Student: The target is a bacterial MmcQ/YjbR family DNA-binding protein: MTFDDVCAIALAWPGVERGASYGTPALKVKGKMLTRLREDGGTLVMPGVGVDEREMLIEAEPEVFHVTPHYRDWPIVLMHLAKADPRAVEALLLRRWRAVAPKRLVKDFDAAKG

The starting antibody Fv, numbered sequentially along each chain, is: VH: QVQLVQSGAEVKKPGSSVKVSCKASGGTFLFYTISWVRQAPGQGLEWMGWIFPLYGGRNYAQKFQGRVIITADESSNTAYMELNSLKSEDTAVYYCAKKEFYDSEADSGRSINALDIWGQGTMVTVSS VL: DIVLTQTPLSLPVSLGDQASISCRSSQSLLNRDGNTLLHWYLQKPGQSPKLLIYKASNRFSGVPDRFSGSGSGTDFTLKISRVEAEDLGVYFCSQDVSPKSYTFGAGTKLELK

The two are predicted to dock like this:
Amino acid sequence: MTFDDVCAIALAWPGVERGASYGTPALKVKGKMLTRLREDGGTLVMPGVGVDEREMLIEAEPEVFHVTPHYRDWPIVLMHLAKADPRAVEALLLRRWRAVAPKRLVKDFDAAKG
Amino acid sequence: QVQLVQSGAEVKKPGSSVKVSCKASGGTFLFYTISWVRQAPGQGLEWMGWIFPLYGGRNYAQKFQGRVIITADESSNTAYMELNSLKSEDTAVYYCAKKEFYDSEADSGRSINALDIWGQGTMVTVSS
Amino acid sequence: DIVLTQTPLSLPVSLGDQASISCRSSQSLLNRDGNTLLHWYLQKPGQSPKLLIYKASNRFSGVPDRFSGSGSGTDFTLKISRVEAEDLGVYFCSQDVSPKSYTFGAGTKLELK
């Protein structure tokens, strides 16, 4: 999948906009970063993934999930978009959105879903 | 609500194999990791390994490497644990339990990432 | 493997008592992002384990507020402020710092005097 595919997923959620972070394309909600593309153009920076969860994801699918020394101490996993499953990207992004979006938006979104 | 239902009790001879099933209902099976944990009579809990059905990745505890095979069938939402070359010390209750990596507390976005729902257990007795 | 040592192994109580169960780890359970990967379970007689506390101090959904977890590093405590009959059983601590090795304490049996 591409970063445009990632955008198509997340832009469906309240308050999500395209932007930039650290000089690369990003998705944000009310100024807070959901995710961004790395400089290589093919790697997604996925915040909101604890080190414990990251280690299990890397063990489960090392062709998709990885981490570099720069991110090692942060709750972040890196995802190779070429091999990423859209269902995993959507699930992780929605969780990130719930964590950083204004609480009113999250509450209204959850009420509409049922 | 998520439930894990396991296959029934089994009696086995030494040197044989057992295959225990764990069927998930509720939630999204692909987003679970399914762990297998056993408990010998009067003993504590011992982790055997896990599978992540979405990616097909799996991991086995070192003690069981080479004897355990953990699989999953997405079409039936069922995980399986097969233990080979059974010995009397393999007599135990075998549990499946799940983690859900894409779930979070409502307001924090923090994952639980713990074995939160367990199956009812399957007694496996190995005797001559 | 990380060894978890629970004390006591048996804890006789009367209903309404406060109970305190200790878990000590052979190494720190603090991961790189500041989370502490210790969890508490209750196994009632004839039942499977049920999650009570995750990541040292967070009550799982539906767990009564009489249960609380505390501690960091290597020393952890589960407290029950007022023991009820439904709380009887075996309590386990567990850790999952590495995806390759989950371990459990030996258990603490909470039982009536």

Tutor: All structures and binding effects here are computed, not measured.

Student: What does heavy-chain Asn113Gly do?

Tutor: Asn113, in CDR-H3, hydrogen-bonds to target Asp52. The swap is predicted to strengthen binding, making this design the incumbent. Glycine only grazes Asp52, while heavy-chain Phe101 now packs against that aspartate but loses its backbone hydrogen bond to target Arg95. Removing the side chain may let the loop settle differently.

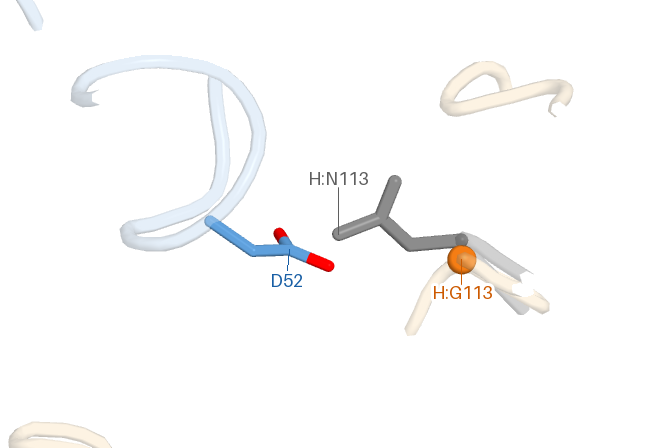
Heavy-chain Asn113Gly beside target Asp52, with the old side chain overlaid in gray, the new residue orange and the target blue. In every panel, a dashed line is a polar contact in that particular model; the text counts only contacts that most of the models share.

Student: How about heavy-chain Phe29Tyr with Leu30Ile?

Tutor: Neither CDR-H1 residue has a lasting target contact. The pair is predicted to be beneficial and joins the incumbent. Tyr29 remains uninvolved, but Ile30 rests against target Arg87 and Ala91. That added packing may explain the gain, though neither swap is isolated.

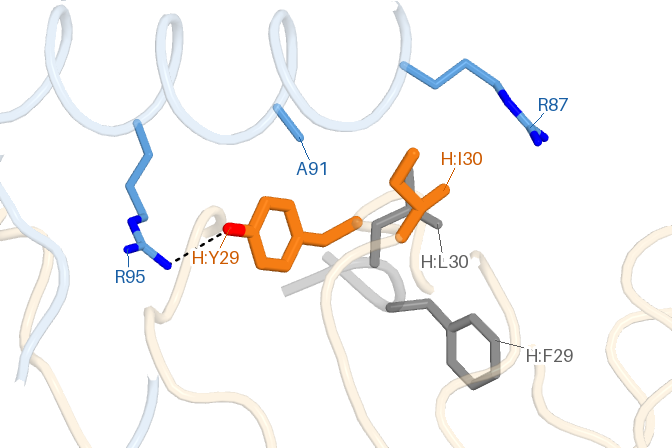
Heavy-chain Phe29Tyr and Leu30Ile with target Arg87, Ala91 and Arg95.

Student: And heavy-chain Tyr102Trp, in CDR-H3?

Tutor: Tyr102 lies against target Arg95. The swap is predicted to be neutral, so tyrosine stays. Tryptophan keeps the same partner, and its larger ring apparently adds nothing.

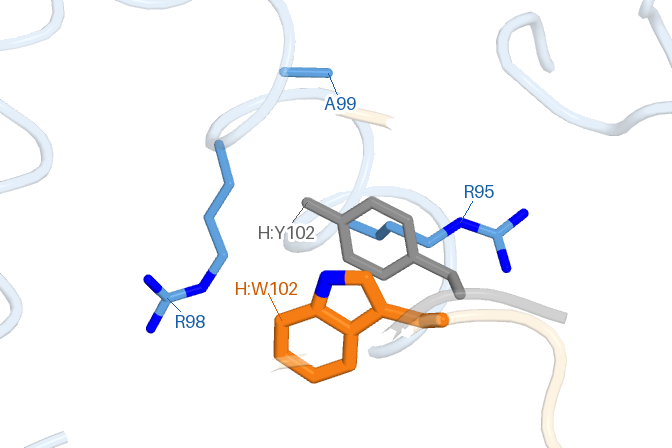
Heavy-chain Tyr102Trp with target Arg95, Arg98 and Ala99.

Student: What happens with heavy-chain Ile30Val and Phe52Lys?

Tutor: Ile30 touches target Arg87 and Ala91; Phe52, in CDR-H2, covers target Met56, Leu57 and Ala60. The pair is predicted to weaken binding greatly. No reliable bound arrangement emerges, so the new contacts are unknown. Burying lysine's charge against that hydrophobic patch is a plausible cause.

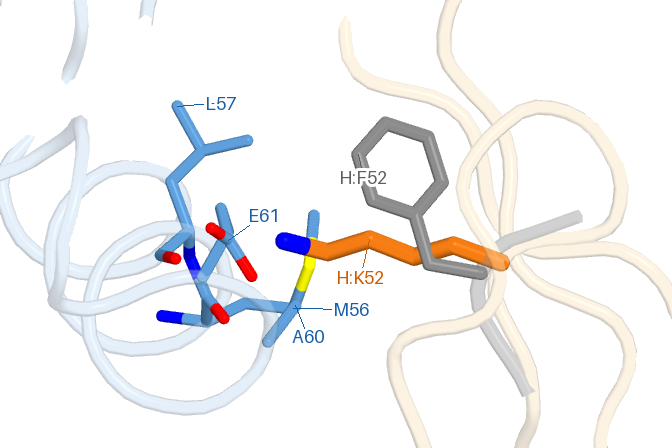
Heavy-chain Phe52Lys, overlaid on the incumbent's pose, with target Met56, Leu57 and Ala60.

Student: What about heavy-chain Phe52Tyr with light-chain Arg32Asp?

Tutor: Phe52 covers that same patch. Arg32, in CDR-L1, touches target Val51 and Arg72 and forms a salt bridge with Asp73. Together, the swaps are predicted to be strongly deleterious. Tyr52 keeps its partners, but Asp32 hardly reaches any. Reversing the charge probably turns attraction to Asp73 into repulsion.

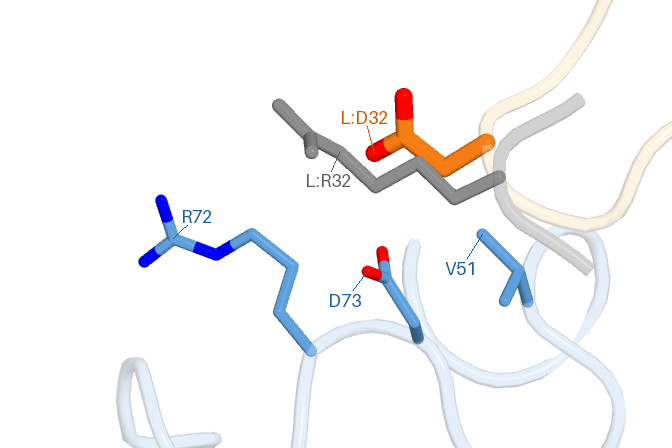
Light-chain Arg32Asp with target Val51, Arg72 and Asp73.

Student: And heavy-chain Tyr55Ile with light-chain Asp33Glu?

Tutor: Tyr55, in CDR-H2, contacts target Glu61, Phe65, Asp85 and Ala88; Asp33 hydrogen-bonds to the backbone of target Val51. This design is predicted to weaken binding. Glu33 preserves the bond, while Ile55 trades target Asp85 and Ala88 for Leu57 and Ala60. Either the altered packing or glutamate's extra length could be responsible.

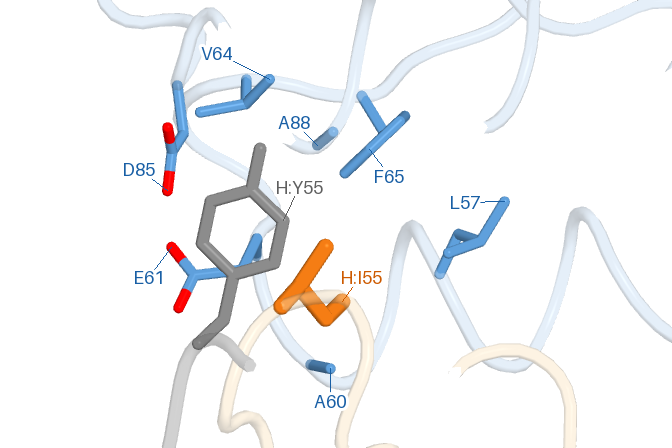
Heavy-chain Tyr55Ile with target Leu57, Ala60, Glu61 and Phe65.

Student: How do heavy-chain Phe31Asp and light-chain Arg32Ser fare?

Tutor: Phe31, in CDR-H1, nestles among target Leu57, Ala88, Ala91 and Leu92, while Arg32 pairs with target Asp73. The combination is predicted to weaken binding sharply. Asp31 holds no steady contact, and Ser32 loses the salt bridge. Both the missing hydrophobic packing and the missing charge pair probably matter.

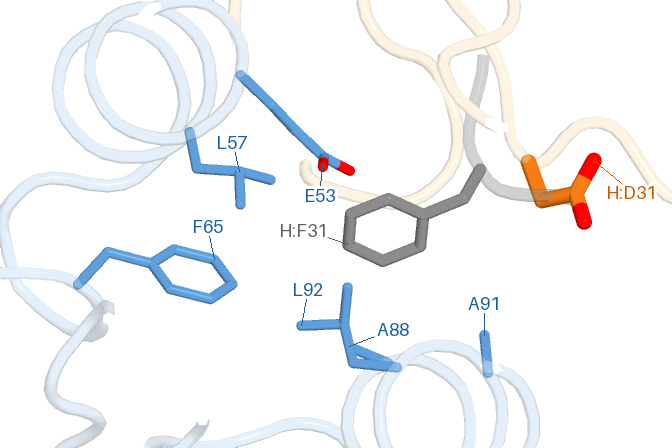
Heavy-chain Phe31Asp with target Leu57, Ala88, Ala91 and Leu92.

Student: What if heavy-chain Phe52Tyr comes with heavy-chain Ser104Asn?

Tutor: Phe52 touches target Met56, Leu57 and Ala60; Ser104, in CDR-H3, has no regular partner. The pair is predicted to be deleterious. Tyr52 loses Met56, and Asn104 gains nothing. Both designs containing Tyr52 fall behind, suggesting that its hydroxyl suits this nonpolar patch poorly, although neither isolates it.

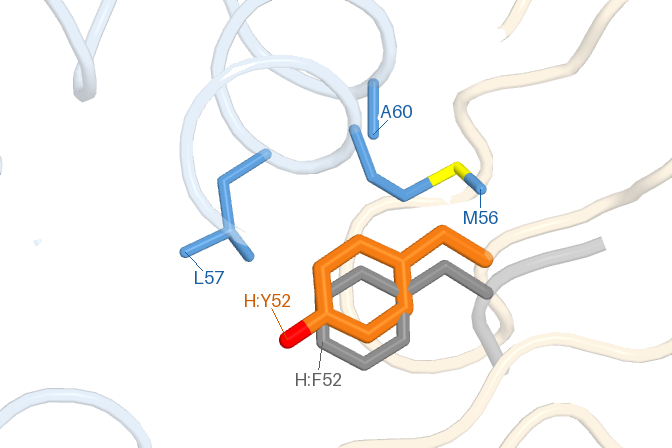
Heavy-chain Phe52Tyr with target Met56, Leu57 and Ala60.

Student: What does light-chain Lys100Asp do alone?

Tutor: Lys100, in CDR-L3, forms a salt bridge with target Glu59. The swap is predicted to weaken binding. Aspartate loses the contact, presumably because it is shorter and shares glutamate's negative charge.

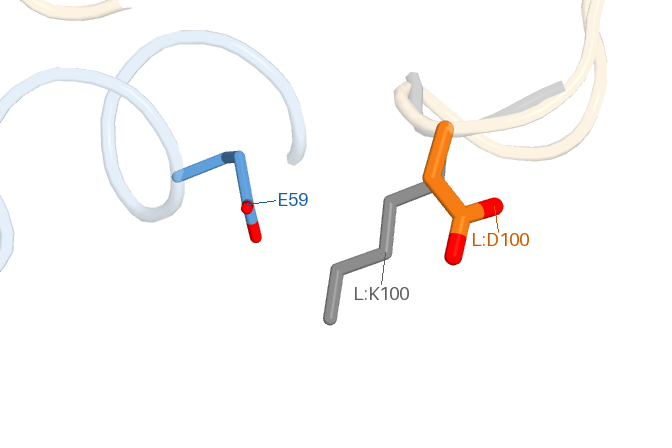
Light-chain Lys100Asp with target Glu59.

Student: And heavy-chain Tyr29Trp with Tyr55Val?

Tutor: Tyr29 has no stable contact; Tyr55 meets target Glu61, Phe65, Asp85 and Ala88. The pair is predicted to be neutral, leaving the incumbent unchanged. Trp29 stays uninvolved, and Val55 touches target Leu57, Glu61 and Phe65. Position 55 apparently can manage without a ring.

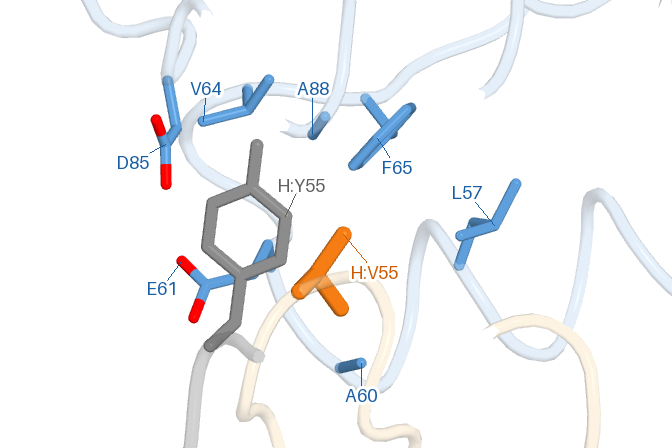
Heavy-chain Tyr55Val with target Leu57, Glu61 and Phe65.

Student: What about heavy-chain Ser104Met with light-chain Leu37Tyr?

Tutor: Ser104 lacks a partner, and Leu37, in CDR-L1, leans on target Asp52. The pair is predicted to be highly deleterious. Met104 brushes target Arg98 and Tyr37 hydrogen-bonds to Asp52, but light-chain Asp33 loses its bond to target Val51. The bulkier tyrosine may displace its own loop.

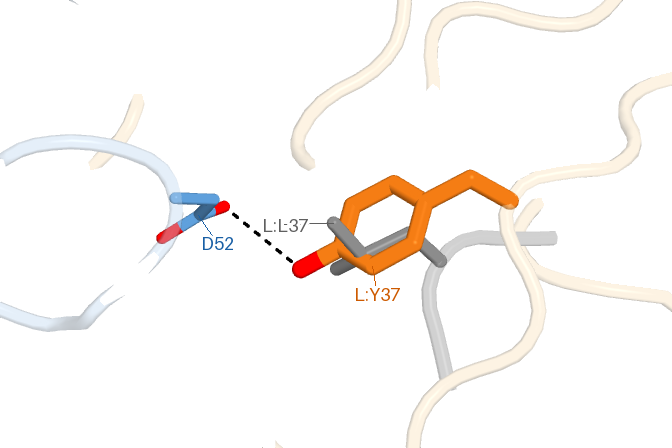
Light-chain Leu37Tyr with target Asp52.

Student: How about light-chain Asn31Lys and Pro99His?

Tutor: Asn31 touches target Val51; Pro99, in CDR-L3, sits against target Glu55, Met56 and Glu59. These swaps are predicted to weaken binding substantially. His99 keeps those partners and Lys31 gains a salt bridge to Glu55, yet light-chain Lys55 loses its bridge to target Asp52. Larger residues may disrupt this region's fit.

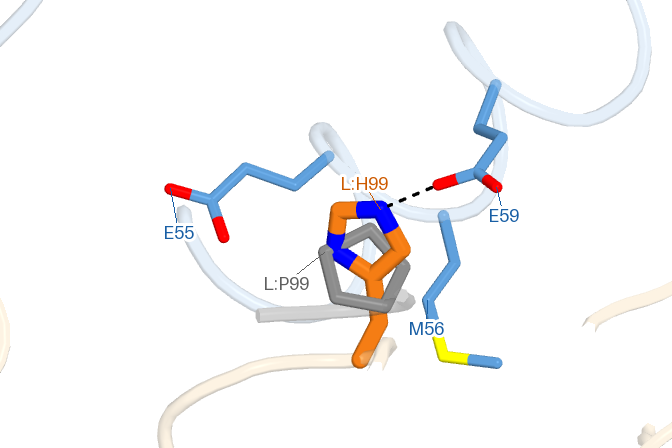
Light-chain Pro99His with target Glu55, Met56 and Glu59.

Student: And heavy-chain Tyr102Lys with Arg110Asn?

Tutor: In CDR-H3, Tyr102 rests on target Arg95, while Arg110 has no persistent contact. The pair is predicted to strengthen binding and enters the incumbent. Lys102 merely skims target Gly48, Glu53 and Arg95, and Asn110 finds no partner. Elsewhere, heavy-chain Gly57 gains a backbone hydrogen bond to target Glu61. The swapped residues' own contacts don't explain the improvement.

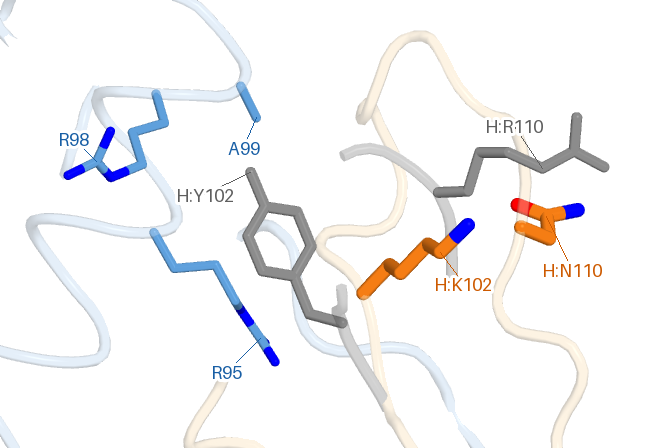
Heavy-chain Tyr102Lys and Arg110Asn with target Arg95, Arg98 and Ala99.

Student: What if heavy-chain Gly113Asn restores the original residue?

Tutor: Gly113 scarcely meets target Asp52. The reversal is predicted to be deleterious. Asparagine regains its hydrogen bond, but heavy-chain Phe101 and Ser104 lose their packing on target Asp52 and Pro75, respectively. The loop's overall fit seems worth more than that bond.

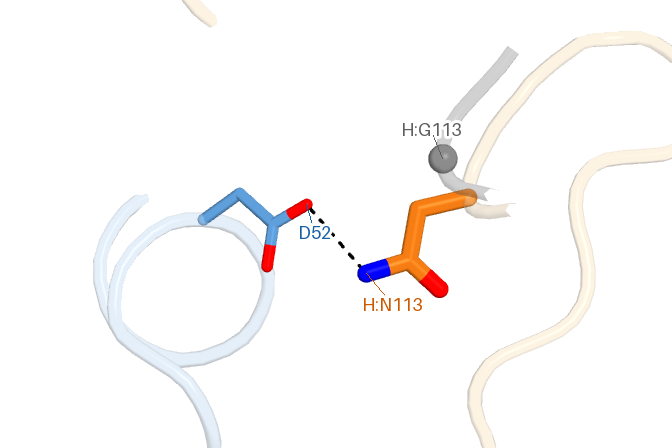
Heavy-chain Gly113Asn with target Asp52.

Student: What comes of heavy-chain Leu54Ile with Glu105Pro?

Tutor: Leu54, in CDR-H2, grazes target Arg87 and Ala91; Glu105, in CDR-H3, forms a salt bridge with target Arg96. The pair is predicted to weaken binding severely. Ile54 remains marginal, Pro105 only brushes target Ala99, and Arg96 loses its bridges to both Glu105 and heavy-chain Asp103. Proline removes a charge and may also distort the loop.

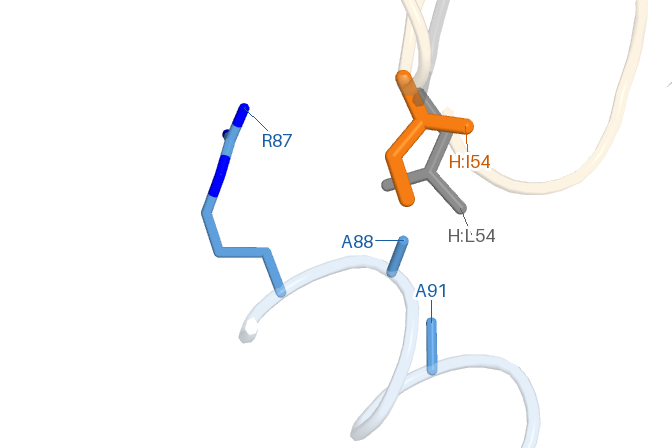
Heavy-chain Leu54Ile with target Arg87, Ala88 and Ala91.

Student: And heavy-chain Arg58Tyr with Phe101Tyr?

Tutor: Arg58, in CDR-H2, just reaches target Ala60. Phe101 contacts target Asp52, Glu53 and Met56, and again has its backbone bond to Arg95. The pair is predicted to be neutral and is not kept. Tyr58 has no lasting contact, while Tyr101 preserves all those interactions, suggesting room for a hydroxyl.

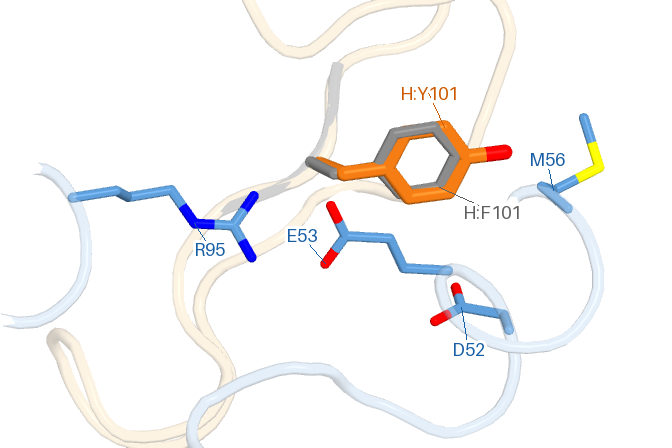
Heavy-chain Phe101Tyr with target Asp52, Glu53, Met56 and Arg95.

Student: Which design is best overall?

Tutor: The incumbent, carrying heavy-chain Phe29Tyr, Leu30Ile, Tyr102Lys, Arg110Asn and Asn113Gly, is predicted to bind far better than the start: VH: QVQLVQSGAEVKKPGSSVKVSCKASGGTYIFYTISWVRQAPGQGLEWMGWIFPLYGGRNYAQKFQGRVIITADESSNTAYMELNSLKSEDTAVYYCAKKEFKDSEADSGNSIGALDIWGQGTMVTVSS VL: DIVLTQTPLSLPVSLGDQASISCRSSQSLLNRDGNTLLHWYLQKPGQSPKLLIYKASNRFSGVPDRFSGSGSGTDFTLKISRVEAEDLGVYFCSQDVSPKSYTFGAGTKLELK

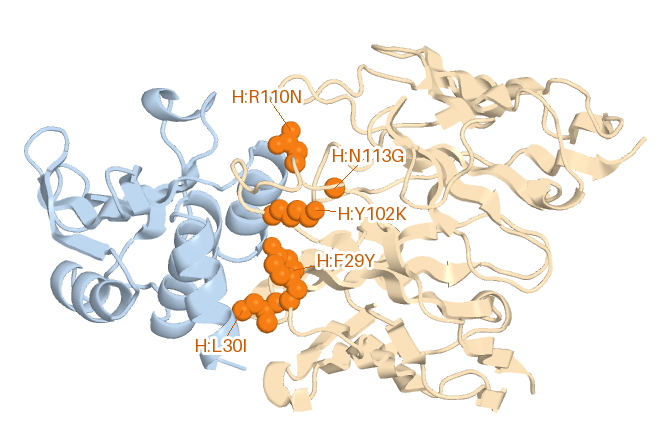
The final complex, with the target pale blue, the binder pale orange and changed side chains as orange spheres.

Student: So what does this target want from a binder?

Tutor: The predictions favor hydrophobic cover for its helices: heavy-chain Phe31 against target Ala91 and Leu92, and heavy-chain Trp50, Phe52 and Phe101 around target Met56 and Leu57. Around that core they favor complementary charges, with light-chain Arg32 and Lys100 near target Asp73 and Glu59, and heavy-chain Asp103 and Glu105 facing target Arg96. In the heavy chain, glycine is preferred over asparagine at 113, while valine at 55 and tyrosine at 101 appear tolerated.

They argue against charged or more polar residues at heavy-chain 31 and 52, acids at light-chain 32 and 100, extra bulk at light-chain 37 and 99, and proline at heavy-chain 105, though most of these warnings rest on paired swaps. A new hydrogen bond or salt bridge is not expected to help if it costs the surrounding fit.